An aspartate in an exposed loop, with another aspartate beside it, gave this site its character. The target was an SH3 domain-containing protein from Ascaridoidea, possibly a single domain of it, and the binder was an antibody Fv.

Target sequence: MMTSSENNTSNAEHEIRNDDKTKQICRVLYDFNANADDEITIKAGDCVIIEGRINDDWLYGYTISDKSKTGRFPTTYVTQ

Starting design: VH: EVQLVESGGGLVQPGGSLRLSCAASGFTFRNQFLHWVRQSPGKGLEWVARINPGKGSTRYADSVKGRFTISADTSKNTAYLQMNSLRAEDTAIYYCSRRASRKIKGLKYWGQGTLVTVSS VL: DIQMTQSPILLSASVGDRVTITCRASQDIIKVLAWYQQRTNGSPRLLIYSASSRASGVPSRFSGSRSGTDFTLTISSLQPEDEADYYCQQSVLGPYTFGAGTKVEIK

Modelled complex:
Amino acid sequence: MMTSSENNTSNAEHEIRNDDKTKQICRVLYDFNANADDEITIKAGDCVIIEGRINDDWLYGYTISDKSKTGRFPTTYVTQ
Amino acid sequence: EVQLVESGGGLVQPGGSLRLSCAASGFTFRNQFLHWVRQSPGKGLEWVARINPGKGSTRYADSVKGRFTISADTSKNTAYLQMNSLRAEDTAIYYCSRRASRKIKGLKYWGQGTLVTVSS
Amino acid sequence: DIQMTQSPILLSASVGDRVTITCRASQDIIKVLAWYQQRTNGSPRLLIYSASSRASGVPSRFSGSRSGTDFTLTISSLQPEDEADYYCQQSVLGPYTFGAGTKVEIK
């Protein structure tokens, strides 16, 4: 990873950004009801757009039907 | 207009107890998660706990689990932080806070804070 | 827990300077990163959410950016009222951890 072009007008790197990638669409297998403010509710049969993977247990994204609902949901509750 | 007002801070001996209050106004209280965040000279800002007043669900930082209990009274639009078995490292300004919205994950609304000093 | 490593701890700069503060997450937090300003005797103030979005009422000289797990807060032209402590915070997964803070002083 290049140093930033940061603190002294120096030139930088800016190679590749994760958010440049095409987002994956997955189908929801099981209902998940949000229980924390960083979770979202998803319903079996819906589709979600994956923005990223937090860890082995959690993905982050939003439902196609309501992009204002953004948050984490269980990895095993959607097809990949 | 959203307002959060903390109260209940004070001086307490190690091992003692104290209950903080966060009086909320200007929004539908049961629909918003409320957070406690504390600030000490040595550690800066530290997230402590949060509650969903409508569902009663809670979460705690490991440093306070088993000693602190967050609760809410929707009839009074007030959240509480019961602090037991207090230690010197719990000395801090305690803030009540709330996100800007369900969509915006940042903590936009903050009270003025209430000082808790744990000292013998 | 997700650790947020913030640098520098202390930054001294002149009015008009471009100031850069960095925050590194110990794991992927996507873009779920906020920046706060705290002036002396004040409560924290939300500056940036979602890595790069300015909160309402925040001057345009404040901007945020992301490269992987590295996040940057930039003040394009430091003003006297920007003397404060600055904190990053992740909110992708609880506990919602903060960086240790950066003190910005005016020379």

Every structure and outcome here was computed by a predictive model, with nothing measured in a laboratory. Numbering runs sequentially along each chain. Antibody residues are marked heavy or light, and unmarked residues belong to the target.

At the start, heavy F33, R50 and R99 and light Y96 gathered around the acidic loop bearing D37 and D38. Light I30, V32 and V92 covered a strand surface around I54 and Y60, while the heavy CDR3 reached the loop from S68 to T70.

The first variant was heavy R99H + light V92W. The CDR3 arginine had formed a salt bridge and a backbone hydrogen bond with D37, and the valine had rested against I54 and Y60. Predicted binding was greatly reduced, and the complex could not be modelled reliably. Lost charge, added bulk or both may have been responsible.

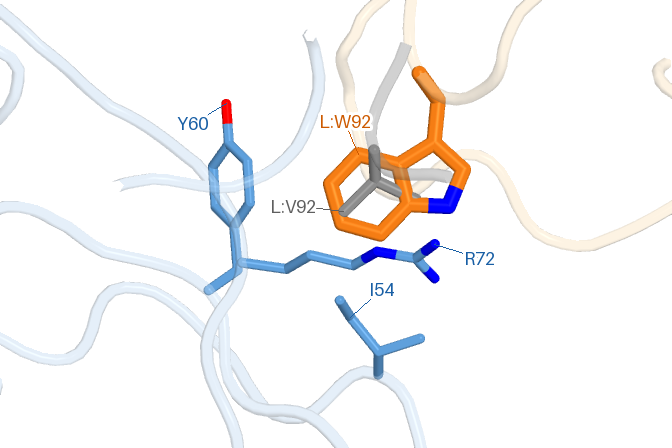
Light V92W near I54, Y60 and R72, with the old side chain gray, the new one orange and target residues blue. Each close-up shows one of several predicted models, with close polar atoms joined by dashes; the description keeps to bonds found in a majority of the models.

In heavy S57V + S101N, the CDR2 serine had only grazed N35, and the CDR3 serine had no stable partner. Predicted binding improved, and this became the working design. Neither new side chain made additional contact. Light K31 gained a salt bridge to E51, but the local contacts did not explain the gain.

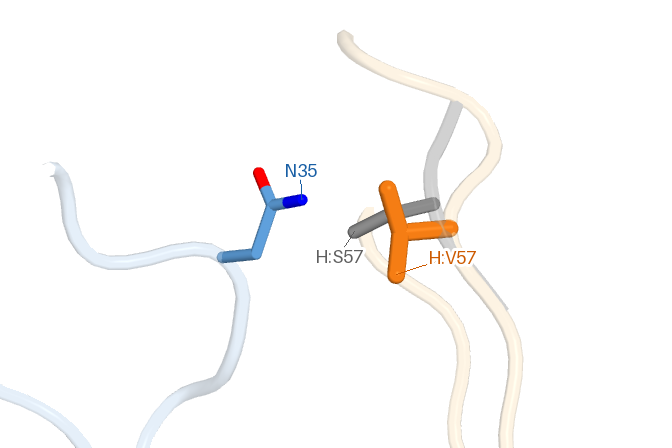
Heavy S57V beside N35.

Heavy V57Q + light V32F replaced the valine skimming N35 and the CDR1 valine lying against Y60. The result was a large reduction in predicted binding, with no dependable placement. Phenylalanine may have crowded Y60, though the glutamine could also have contributed.

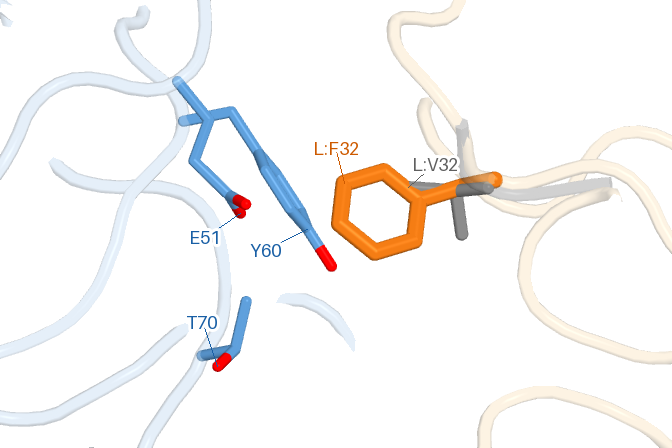
Light V32F with E51, Y60 and T70, the variant overlaid on the earlier pose.

Light L93I changed a CDR3 leucine that touched I54 and R72. This substitution improved predicted binding and was carried forward. Isoleucine kept those contacts and also reached W58, although light K31 lost its bridge to E51. Branching nearer the backbone probably suited this hydrophobic patch better.

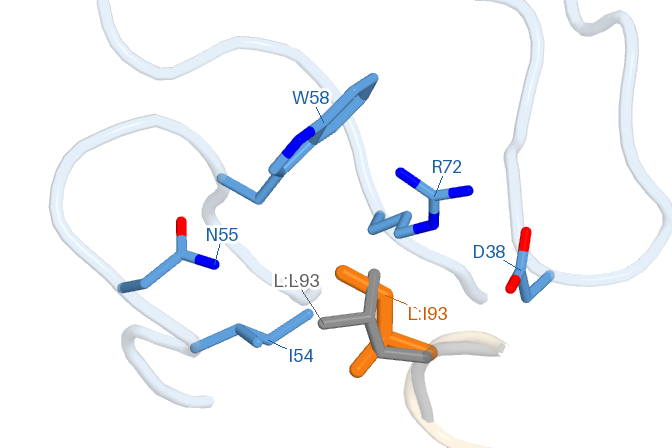
Light L93I among D38, I54, N55, W58 and R72.

Heavy R99N + R102Y replaced the arginine hydrogen-bonded to D37's backbone and another that brushed E39. Predicted binding was sharply reduced. The antibody moved, with the asparagine scarcely reaching D37, the tyrosine meeting K69 and light I93 leaving I54. Shortening the side chain and removing positive charge near the acidic loop plausibly loosened the fit.

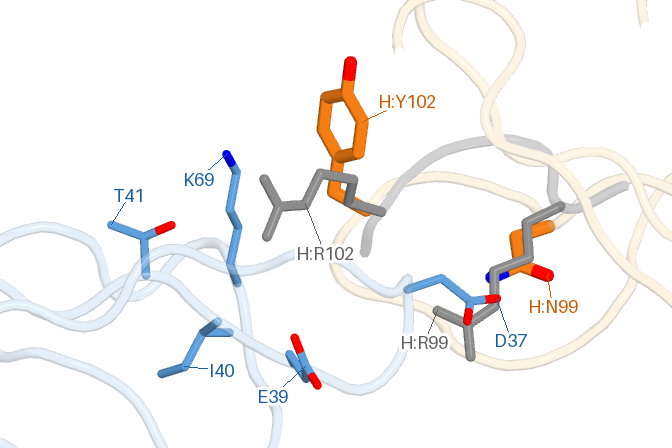
Heavy R99N + R102Y with D37, E39, I40, T41 and K69.

Next came heavy F33T + light Y96R. The CDR1 phenylalanine had covered A36 and D37, and the CDR3 tyrosine had hydrogen-bonded to D37 and D38. The pair greatly reduced predicted binding. In an altered pose, arginine formed a salt bridge with D37, but threonine no longer reached A36. The charge pairing apparently could not make up for the lost rings.

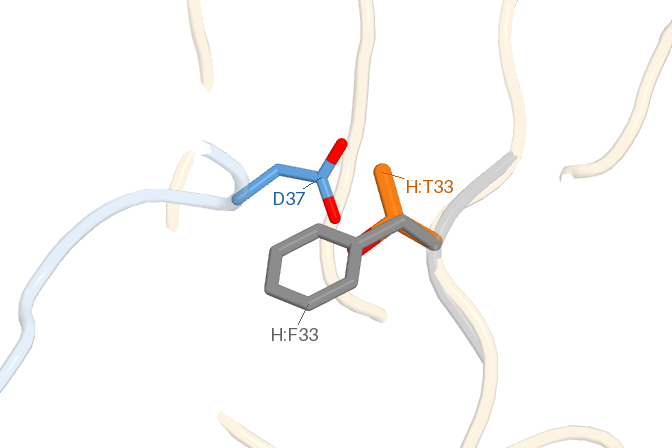
Heavy F33T beside D37, the old binder overlaid on the new pose.

Light I93V + Y96L shortened the isoleucine touching I54, W58 and R72 and replaced the tyrosine bonded to the aspartates. Predicted binding was far lower, and no credible complex emerged. Leucine cannot hydrogen-bond to carboxylates through its side chain, and valine may have underfilled the patch.

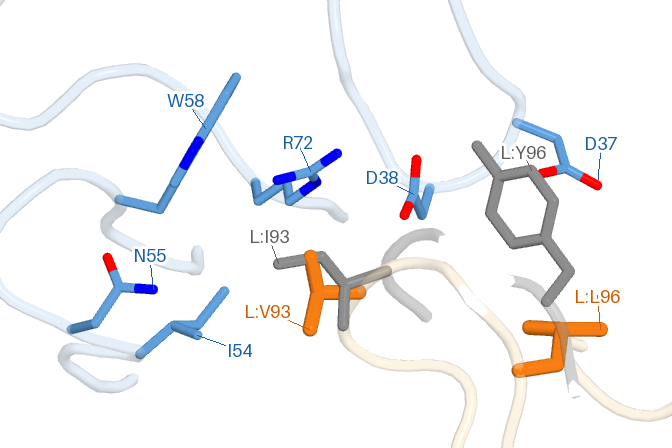
Light I93V + Y96L with D37, D38, I54, N55, W58 and R72.

Light S91R + I93Q altered the same isoleucine and a CDR3 serine in faint contact with D38. Here predicted binding was reduced. The antibody repositioned and the arginine paired with D37, while glutamine kept only R72. Losing the hydrophobic contact with I54 and W58 may have outweighed the salt bridge.

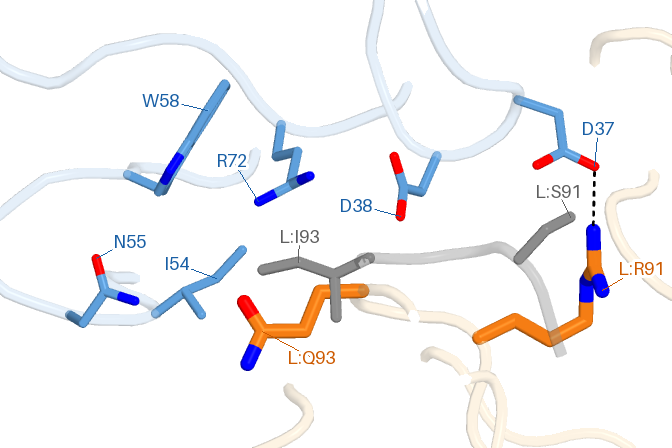
Light S91R + I93Q with D37, D38, I54, N55, W58 and R72.

Light S91N revisited that serine at the edge of D38. Predicted binding was essentially unchanged, and the working design stayed. Asparagine was just as peripheral, suggesting room for a small neutral residue. At D37, a salt bridge from heavy R99 appeared as the hydrogen bond from light Y96 disappeared.

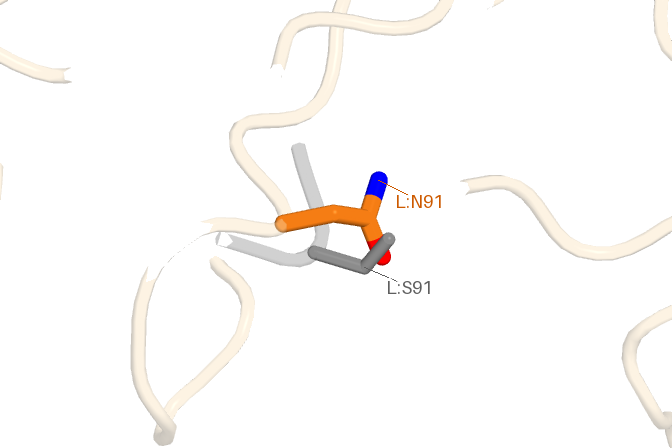
Light S91N, with no target residue near enough to draw.

Heavy F33D + R99Y replaced the ring over A36 and D37 and the arginine bonded to D37's backbone. A reduction in predicted binding followed. In a rearranged interface, the new aspartate hydrogen-bonded with D37 but brought negative charge close to it, and the tyrosine merely leaned against D37. Heavy H35 and R50 lost their bonds to that residue. Its surroundings had probably become less welcoming to a carboxylate.

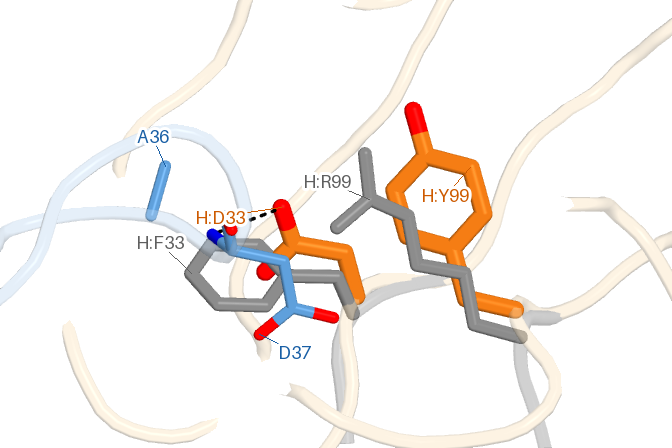
Heavy F33D + R99Y with A36 and D37, the old binder overlaid on the new pose.

Heavy R102P + K105P replaced the arginine brushing E39 and a lysine hydrogen-bonded to the backbone of T70. Predicted binding was reduced. The pose changed, leaving heavy P102 grazing D37 and heavy P105 without a partner. The lost T70 bond or a stiffened CDR3 could account for this.

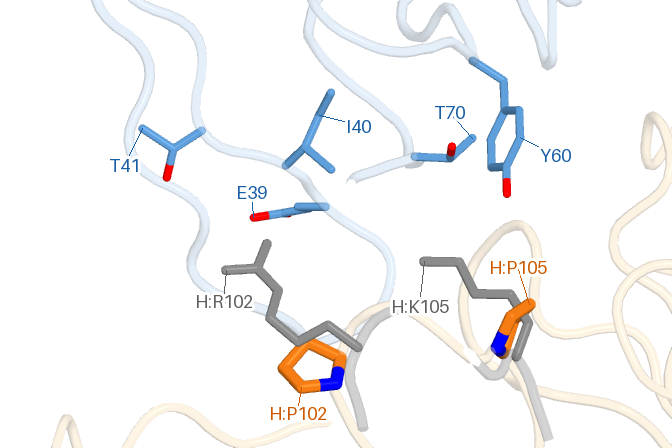
Heavy R102P + K105P with E39, I40, T41, Y60 and T70.

Light V92F enlarged the valine seated against I54 and Y60. By itself it greatly reduced predicted binding, leaving the docking unresolved. Together with the earlier tryptophan, this suggested too little space for an aromatic ring.

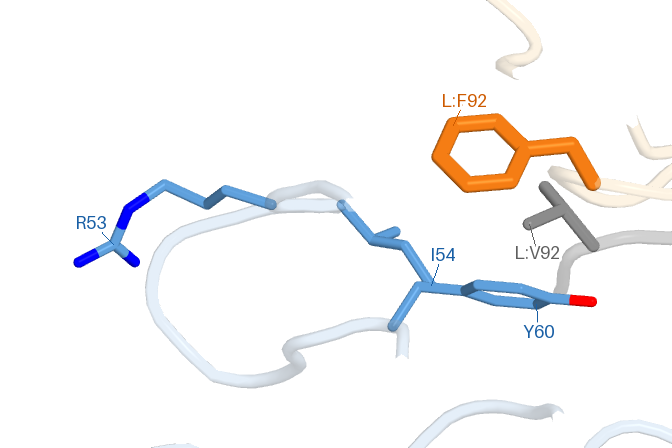
Light V92F near R53, I54 and Y60.

Heavy F33M + light Y96N again replaced the rings contacting A36, D37 and D38. Predicted binding was heavily reduced. The antibody settled differently, with methionine still touching A36 and D37 but asparagine making no lasting contact. Polarity without tyrosine's reach seemed insufficient, although the methionine may have shared the cost.

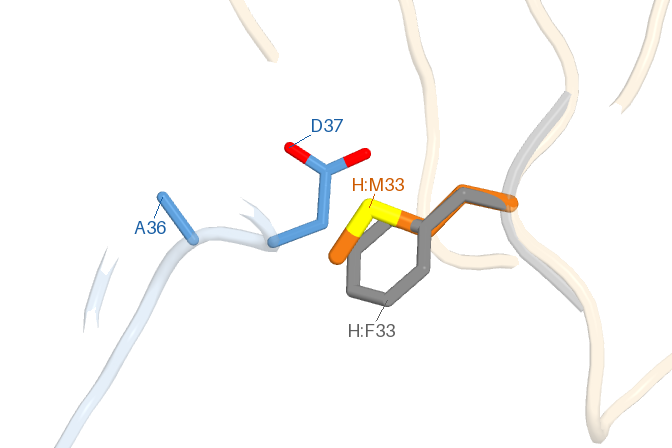
Heavy F33M with A36 and D37, the old binder overlaid on the new pose.

Heavy R102P + K103E changed CDR3 residues that had only skimmed E39 and S68, respectively. Predicted binding improved, making this the working design. In an adjusted pose, the glutamate lay against K69 and hydrogen-bonded to T70's backbone and side chain, while the proline grazed D37. Heavy K105 gained a bond to T70, and heavy R99 took over from heavy R50 in salt-bridging D37. An acid probably suited the neighborhood of K69 better than lysine, but neither substitution was tested alone.

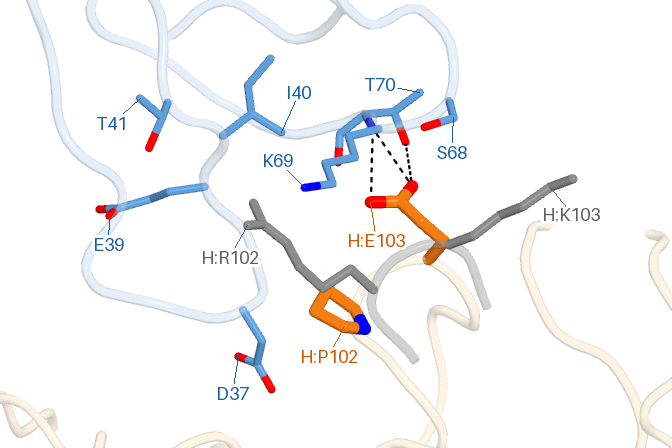
Heavy R102P + K103E with D37, E39, I40, T41, S68, K69 and T70.

In heavy N52L + light Y96K, the CDR2 asparagine had brushed N35, and the tyrosine had lain against D38 and hydrogen-bonded to it. Predicted binding was much reduced. Lysine formed salt bridges with D37 and D38, but leucine found no partner, and heavy F33 and K55 lost contact with N35 and A34, respectively. Charge again seemed a poor exchange for tyrosine, though the leucine may have disturbed its neighbors.

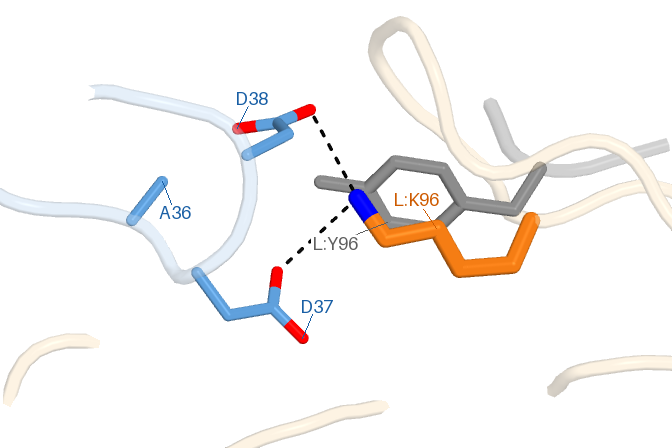
Light Y96K with A36, D37 and D38.

Heavy R99I + light I30K replaced the arginine bridging D37 and the CDR1 isoleucine spanning E51, G52 and Y60. The reduction in predicted binding was large, and the model found no convincing arrangement. Either removing D37's charged partner or putting a charge on the Y60 surface could have been the cause.

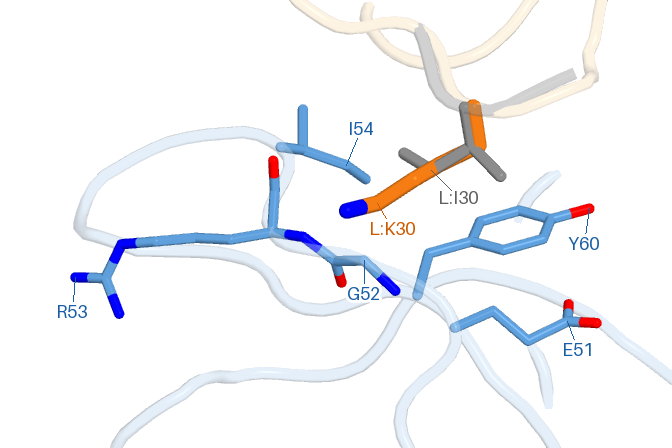
Light I30K with E51, G52, R53, I54 and Y60, the variant overlaid on the earlier pose.

The best design overall carried heavy S57V + S101N + R102P + K103E and light L93I. Its interface was modelled with confidence, and its predicted binding was greatly improved over the start.

Final design: VH: EVQLVESGGGLVQPGGSLRLSCAASGFTFRNQFLHWVRQSPGKGLEWVARINPGKGVTRYADSVKGRFTISADTSKNTAYLQMNSLRAEDTAIYYCSRRANPEIKGLKYWGQGTLVTVSS VL: DIQMTQSPILLSASVGDRVTITCRASQDIIKVLAWYQQRTNGSPRLLIYSASSRASGVPSRFSGSRSGTDFTLTISSLQPEDEADYYCQQSVIGPYTFGAGTKVEIK

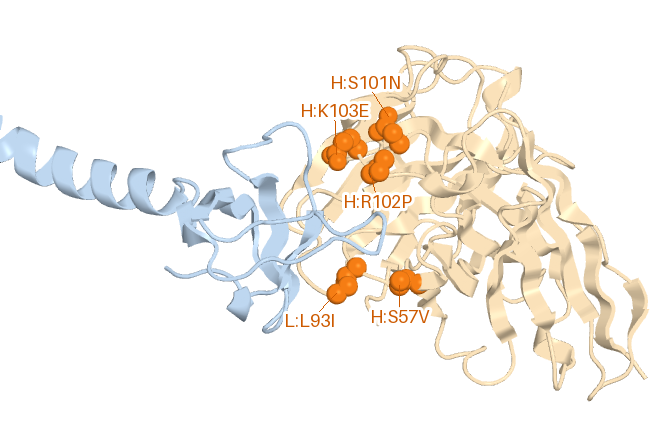
The whole final complex, target pale blue and binder pale orange, with side chains that differ from the start as orange spheres.

Taken together, the predictions favored arginine at heavy 99 and aromatic residues at heavy 33 and light 96 around the acidic loop, although these were only ever replaced in paired substitutions. Across I54, W58 and Y60, they favored aliphatic side chains, with isoleucine at light 30 and 93 and valine at light 32 and 92. Near K69 and T70, they favored glutamate at heavy 103, accompanied by proline at heavy 102, with heavy K105 kept as a hydrogen-bond donor. They argued against aromatic bulk at light 92 and, less directly, against bulk at light 32, polar residues on the hydrophobic patch, an acid beside D37, and trading close-fitting contacts for extra salt bridges.